# A nanobody at the surface of POP5

The starting design is a 112-residue nanobody that sits mainly against helices of the Strongyloidea ribonuclease P/MRP protein subunit POP5. All structures and outcomes here are computed from models of the interface, not measured.

Target sequence: MVKFKSRYILVEIESVSESKLSLTPTTLFACIAEKVGEFHGDFGFAFVKSGLAVKVVDGDVALIRVESSSEKFVTTVLPFITTVAGFEVTMRSLFIGRSIRACEKFLIRYRRNELHSLLRHAETGIEKKTILKALNSVSGKLSE

Starting nanobody: EVQLVESGGGLVQAGGSLRLSCVASGIDISKTPMAWYRQPPGNERDWVATIVRRGRFYADSVKGRFTVSRDNAKNTLYLQMNSLEPEDTATYYCWDFRNNIWGQGTLVTVSS

Predicted starting complex, target first:
Amino acid sequence: MVKFKSRYILVEIESVSESKLSLTPTTLFACIAEKVGEFHGDFGFAFVKSGLAVKVVDGDVALIRVESSSEKFVTTVLPFITTVAGFEVTMRSLFIGRSIRACEKFLIRYRRNELHSLLRHAETGIEKKTILKALNSVSGKLSE
Amino acid sequence: EVQLVESGGGLVQAGGSLRLSCVASGIDISKTPMAWYRQPPGNERDWVATIVRRGRFYADSVKGRFTVSRDNAKNTLYLQMNSLEPEDTATYYCWDFRNNIWGQGTLVTVSS
Repeated sequence: MVKFKSRYILVEIESVSESKLSLTPTTLFACIAEKVGEFHGDFGFAFVKSGLAVKVVDGDVALIRVESSSEKFVTTVLPFITTVAGFEVTMRSLFIGRSIRACEKFLIRYRRNELHSLLRHAETGIEKKTILKALNSVSGKLSE
Repeated sequence: EVQLVESGGGLVQAGGSLRLSCVASGIDISKTPMAWYRQPPGNERDWVATIVRRGRFYADSVKGRFTVSRDNAKNTLYLQMNSLEPEDTATYYCWDFRNNIWGQGTLVTVSS
């Protein structure tokens, strides 16, 4: 038996209208699996589902684990997932890594770069304080 | 003129949920970093959450329970608060980084 080679797709999720935003691993898994079945048929769906796992972090980021041979089944459908549990969303693939740690390192860098840019343009003490508090809170932990 | 108006506060039992709203005028919140602060009774304002174009950040005390978001069509910032605890009792304020503007606040009381 050949051991799985996993790929981890880091996705940013934005909602257009967020009055009752509730993105859960279960609802996102269902949307991905359904769309894979629509695009790639029952074979693609069954193959992806056996290796597919989803986690949602901070309400705006998802980590999608797939088998490496199934990566494209998922990446091709992500742009076409426009609703999750009735809410309008936009999904963007930020990074694809070979380990959770690689995705964690990318997410930390992605978040810190935005805050450092804001810090460079900060003019008031309260701006700087708020950005520094956010910098101290930056986490890329995805294994929960 | 930039104006921020918070709403959605109230009395809720521990373990409950509330969603706060901050309606903005005079700015485009899709392009402006925004934050939520809270002021517990008799204490200083504490940072709660920040939303920027490419990220959302939370104080350790609320991480996993609170979610900041926005509806660009309504120019409205939200704070979804789940699993509320008595220690979350405070007046909640939204804050505009760019103009250094605060709303008037909305009171959240969490009873045990």

Numbering runs sequentially along each chain and follows no antibody scheme. The binder's CDR2 loop lies along target Y110 to L118 and reaches A134 and V138. In CDR3, W95 and F97 cover a patch between target I126 and I131, with framework residues Y37, W47 and W102 adding contacts nearby. Each round mutates the template, meaning the best design so far.

## CDR2 and the CDR3 patch

Round 1 tries G55V+F97N. Binder G55 grazes target D60, while F97 rests on target E127, T130 and I131. With this variant, the binder is predicted to bind much more loosely. V55 meets target A134, and N97 hydrogen-bonds to the backbone of target E127, but the pose shifts and binder P33, Y37 and W47 lose contacts. That displacement may outweigh the new interactions. The template stays.

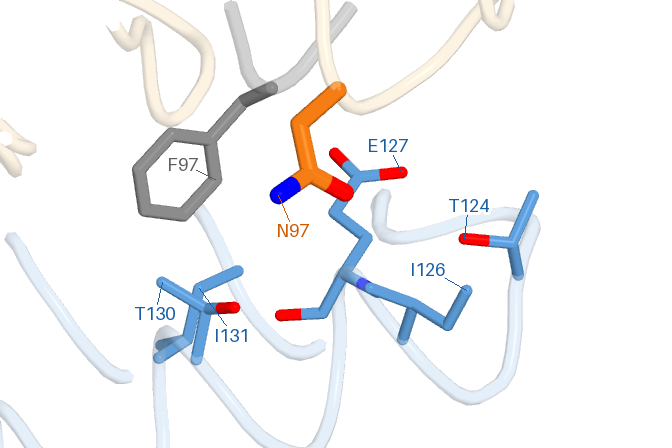
F97N beside target E127, T130 and I131, with the old side chain gray, the new one orange and target residues blue. Only one of the repeated predictions is pictured each time, with dashes for its possible hydrogen bonds; a bond that most other predictions lack is treated as absent in the text.

Round 2 tries R56P+F97M. Binder R56 forms a salt bridge with target D60, and F97 covers target E127, T130 and I131. The predicted outcome is a gain of affinity, and both mutations enter the template. P56 only brushes D60, while M97 keeps T130 and I131. Binder R54 gains a hydrogen bond to the backbone of target Y110 and leaves the positively charged target R92. Proline may steady the loop, or flexible methionine may suit the patch; the pairing hides which matters.

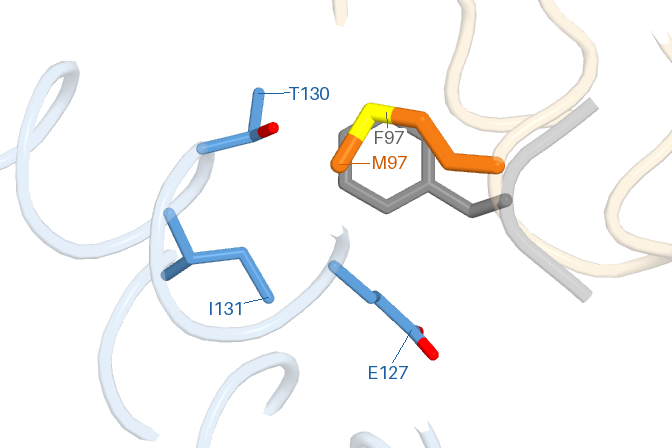
F97M beside target E127, T130 and I131.

Round 3 tries R54K+M97Y. Binder R54 hydrogen-bonds with target Y110, R111, N113 and E114, and M97 lies against target T130 and I131. Modelled affinity worsens sharply, so the template stands. No reliable pose emerges to explain why, though lysine offers fewer hydrogen-bonding directions than arginine, and tyrosine is stiffer and more polar than methionine.

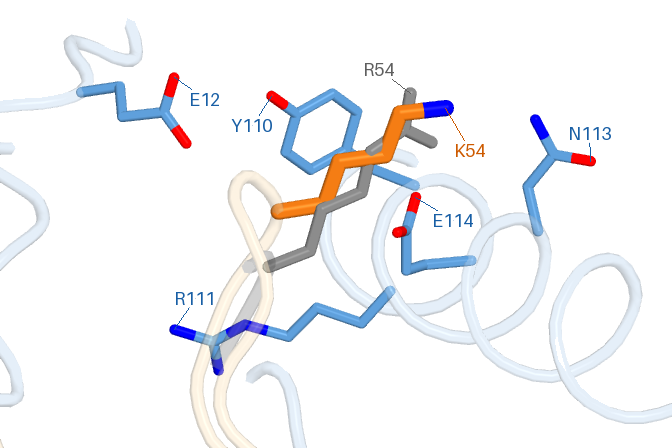
R54K among target Y110, R111, N113 and E114.

## Around target A134 and S137

Round 4 tries F57S+Y58F. Binder F57 nestles among target R111, L115, A134 and V138, while Y58 skims target S137. Once these mutations are made, the binder is expected to grip more tightly than the template does, and both carry forward. S57 hydrogen-bonds to the A134 backbone, and the F58 backbone bonds to S137. Binder T50 now reaches target A134 and V52 reaches target L115, although binder R19 approaches the like-charged target K20. A smaller residue at 57 may let CDR2 settle closer, but neither mutation is tested alone.

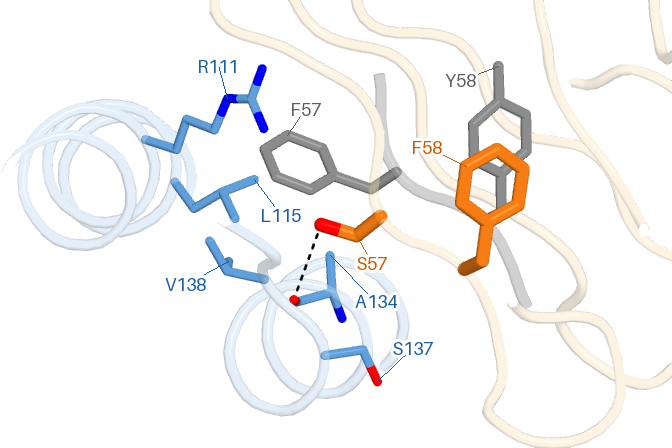
F57S+Y58F with target R111, L115, A134, S137 and V138.

Round 5 tries T50S+G55D. Binder T50 leans on target A134, and G55 lightly touches target R111 and E114. Predicted affinity is severely compromised, and neither mutation is kept. The binder's placement is uncertain. Possibly serine loses a useful methyl group, or aspartate brings unwelcome negative charge toward E114.

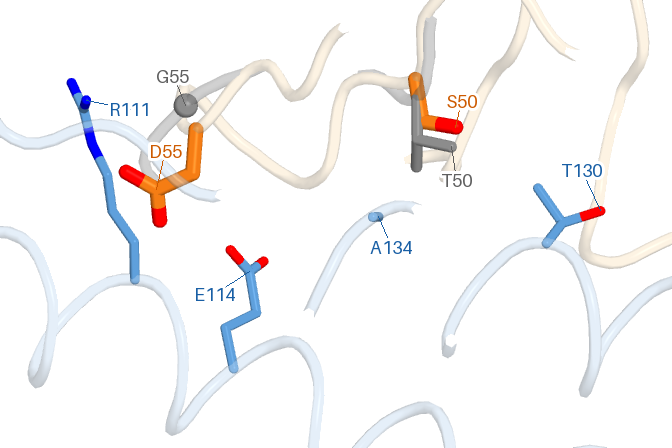
T50S+G55D overlaid on the template's pose, with target R111, E114, T130 and A134.

## The L118 patch and the acidic strand

Round 6 tries P33I+V52I. Binder P33, in CDR1, touches target L118, and V52 sits against target E114, L115 and L118. Compared with the template, the computed binding outcome is a large loss, so both are dropped. I33 still meets L118, but I52 no longer does. Larger side chains may fit poorly here, although the modest contact changes do not explain so large an effect.

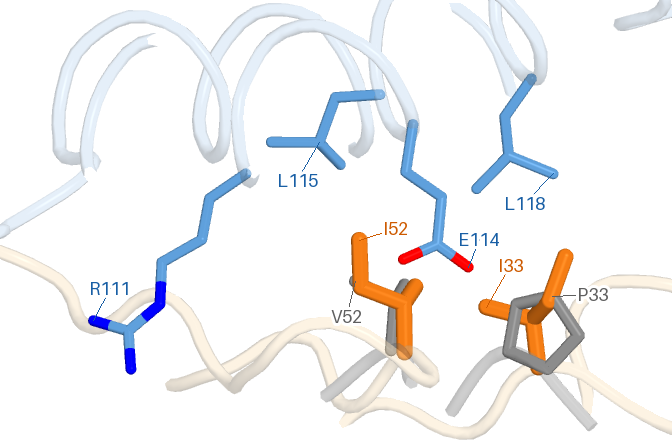
P33I+V52I beside target E114, L115 and L118.

Round 7 tries V52L+R53V. Binder V52 contacts target E114, L115 and L118; R53 forms salt bridges with target E12 and E14, close to target R92. This variant is predicted to bind far more loosely and is set aside. L52 keeps the same partners. V53 retains a backbone hydrogen bond to E114 but cannot form the salt bridges, making lost charge pairing a plausible cause.

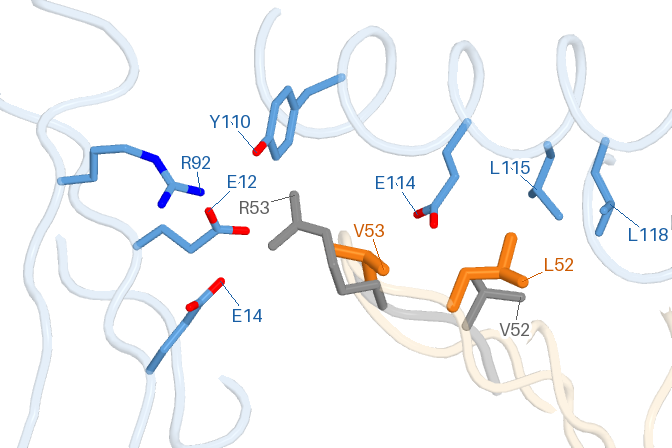
V52L+R53V with target E12, E14, E114, L115 and L118.

Round 8 tries T50I+G55S. Binder T50 rests on target A134, while G55 just reaches target R111 and E114. The prediction is a steep loss of affinity, leaving the template unchanged. There is no dependable pose. Glycine allows backbone angles that other residues resist, so even serine might distort the loop; isoleucine might also crowd A134.

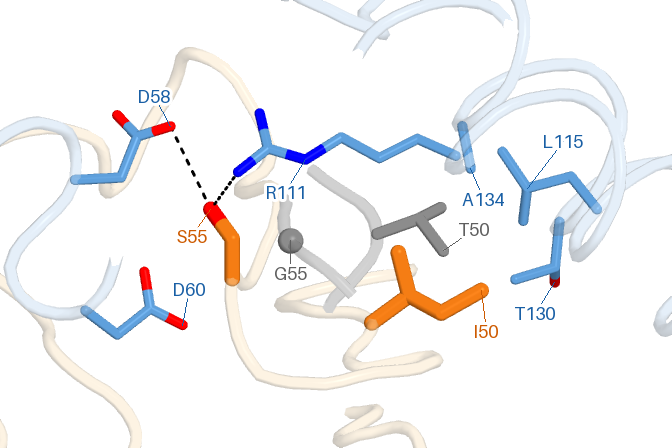
T50I+G55S near target R111, L115, T130 and A134.

Round 9 tries A35G+R53Q. Binder A35 has a glancing contact with target T130, and R53 pairs with target E12 and E14. Computed affinity worsens greatly, and the pair is discarded. The new contacts cannot be assigned. Glutamine is polar but uncharged, which fits a need for positive charge at 53, though glycine at 35 could also loosen the nanobody's fold.

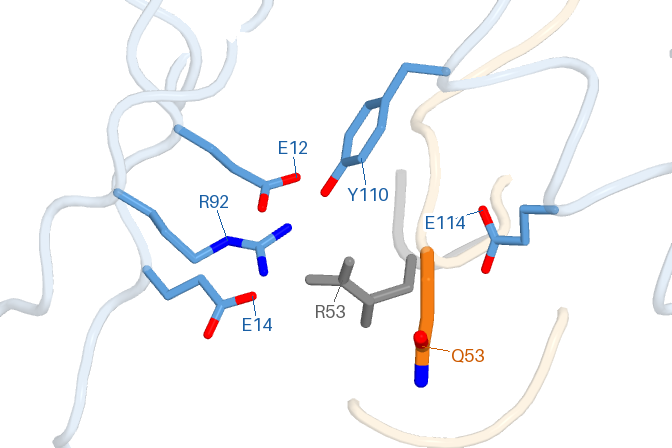
R53Q overlaid on the template's pose, with target E12, E14 and R92.

## Along the target helices

Round 10 tries P33L+R54Y. Binder P33 meets target L118, while R54 lies along target Y110, R111 and E114 and hydrogen-bonds with them. With these mutations, the binder is expected to grip much more loosely than the template, which is retained. The model settles on no trustworthy arrangement. A rigid ring may be unable to follow arginine's path, or CDR1 may miss proline's constraint.

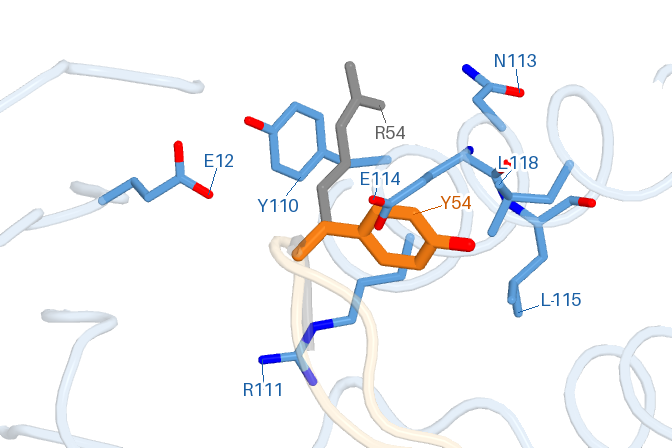
R54Y overlaid on the template's pose, with target Y110, R111 and E114.

Round 11 tries R54Y+F58L. Binder R54 holds target Y110, R111 and E114, and F58 bonds through its backbone to target S137. Modelled affinity is badly compromised, so neither is adopted. Placement is again unclear. R54Y now accompanies losses with different partners, which casts suspicion on it without isolating it.

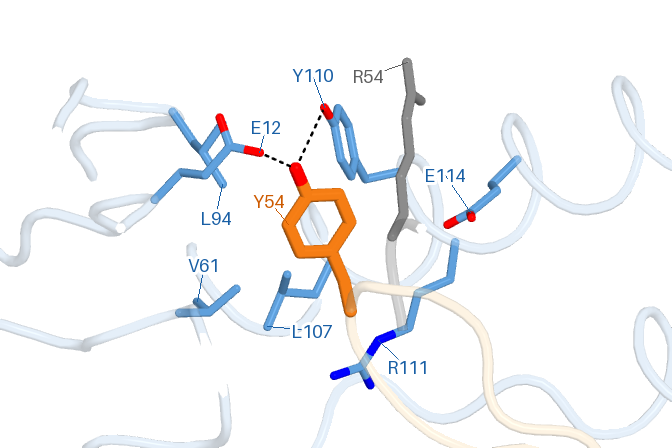
R54Y near target E12, L107, Y110, R111 and E114.

Round 12 tries R53H+S57K. Binder R53 bridges to target E12 and E14, while S57 tucks against target A134 and S137. Against the template, the predicted result is a heavy loss of binding, and nothing carries forward. No convincing pose is found. Mostly neutral histidine would likely weaken the charge pairing, and lysine may be too long for serine's place.

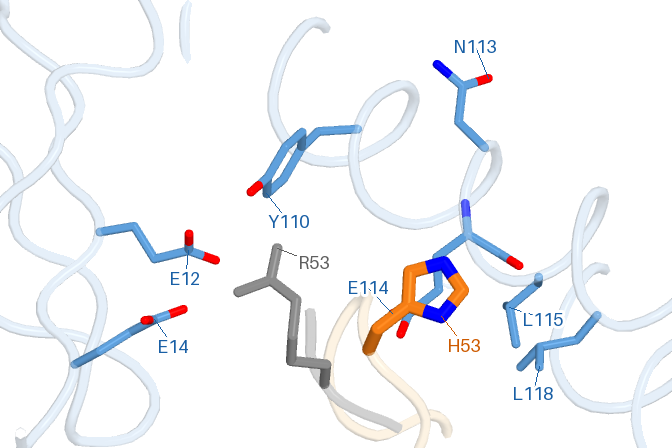
R53H overlaid on the template's pose, with target E12, E14 and E114.

Round 13 tries G55A+W95Q. Binder G55 brushes target R111 and E114, and W95 spreads across target I126, E127 and T130. The variant is predicted to bind far more loosely, so the template holds. Its contacts are unresolved. Glutamine gives up tryptophan's broad packing surface and alanine may strain CDR2; either could be responsible.

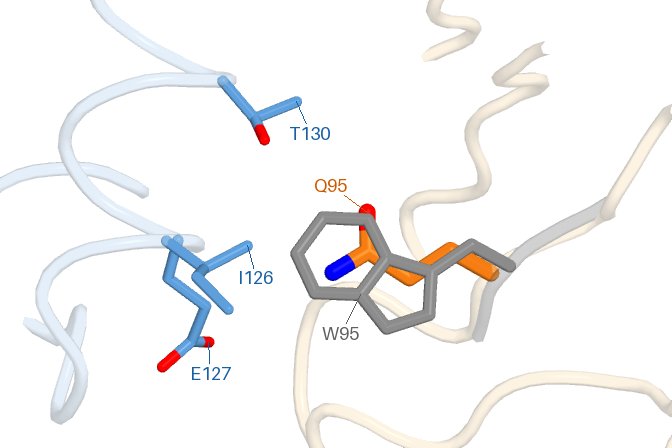
W95Q beside target I126, E127 and T130.

Round 14 tries P33A+R54I. Binder P33 contacts target L118, and R54 engages target Y110, R111 and E114. The computed outcome is a major loss of affinity, and both are rejected. The binder cannot be placed with confidence. Isoleucine lacks arginine's reach and side-chain hydrogen bonding, which may matter, as may removing the proline.

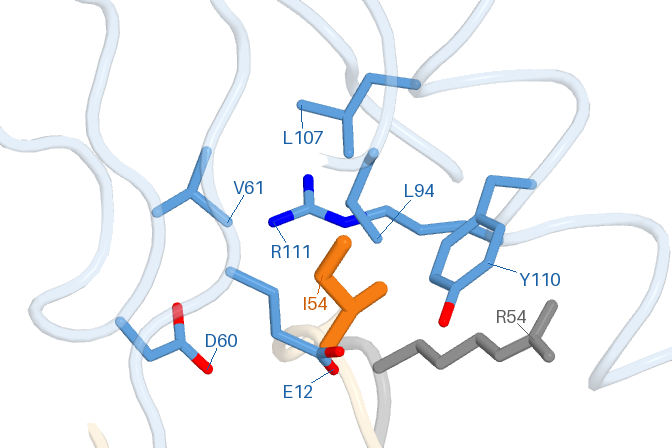
R54I near target E12, L107, Y110 and R111.

Round 15 tries V52K+M97L. Binder V52 presses on target E114, L115 and L118, and M97 on target T130 and I131. Predicted affinity falls steeply, and the template is kept. Without a reliable pose, one can only suggest that lysine's charge sits poorly beside the target leucines, or that branched L97 fits less well than methionine.

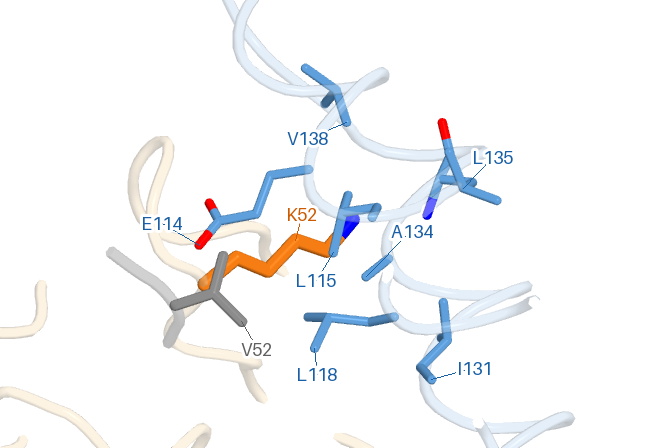
V52K overlaid on the template's pose, with target E114, L115 and L118.

## The interface as a whole

The best design is the round 4 template, R56P+F57S+Y58F+F97M. It is predicted to bind better than the start, with a confidently modelled interface.

Final nanobody: EVQLVESGGGLVQAGGSLRLSCVASGIDISKTPMAWYRQPPGNERDWVATIVRRGPSFADSVKGRFTVSRDNAKNTLYLQMNSLEPEDTATYYCWDMRNNIWGQGTLVTVSS

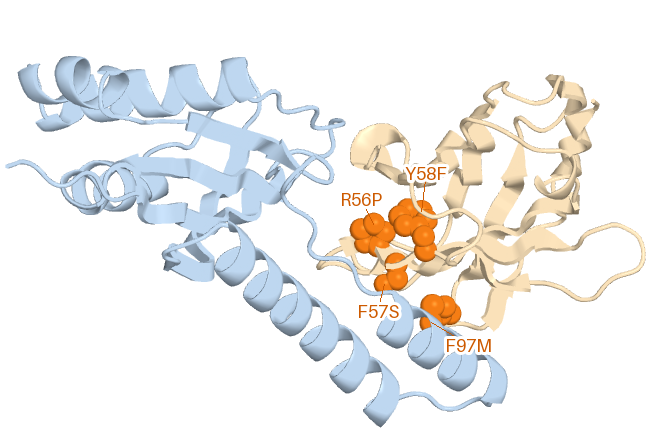
The final complex, with the target pale blue, the binder pale orange and the side chains of R56P+F57S+Y58F+F97M as orange spheres.

Because every mutation comes paired, preferences at single positions are inferences. The predictions favor a binder whose CDR2 carries much of the interface: compact, hydrophobic V52 against target L115 and L118, positive R53 facing target E12 and E14, and long, hydrogen-bonding R54 along target Y110 to E114. They also favor glycine at 55, proline at 56, and small, polar S57 with F58 beside target A134 and S137. In CDR3, they favor broad, aromatic W95 and flexible, nonpolar M97 over target I126 to I131, supported by framework Y37, W47 and W102.

The changes to avoid, by these predictions, are removing the charge at binder position 53, replacing R54 even with lysine, enlarging V52, and adding a side chain at 55. Binder P33 and T50 also look best left alone, since every variant that alters them is predicted to bind far more weakly.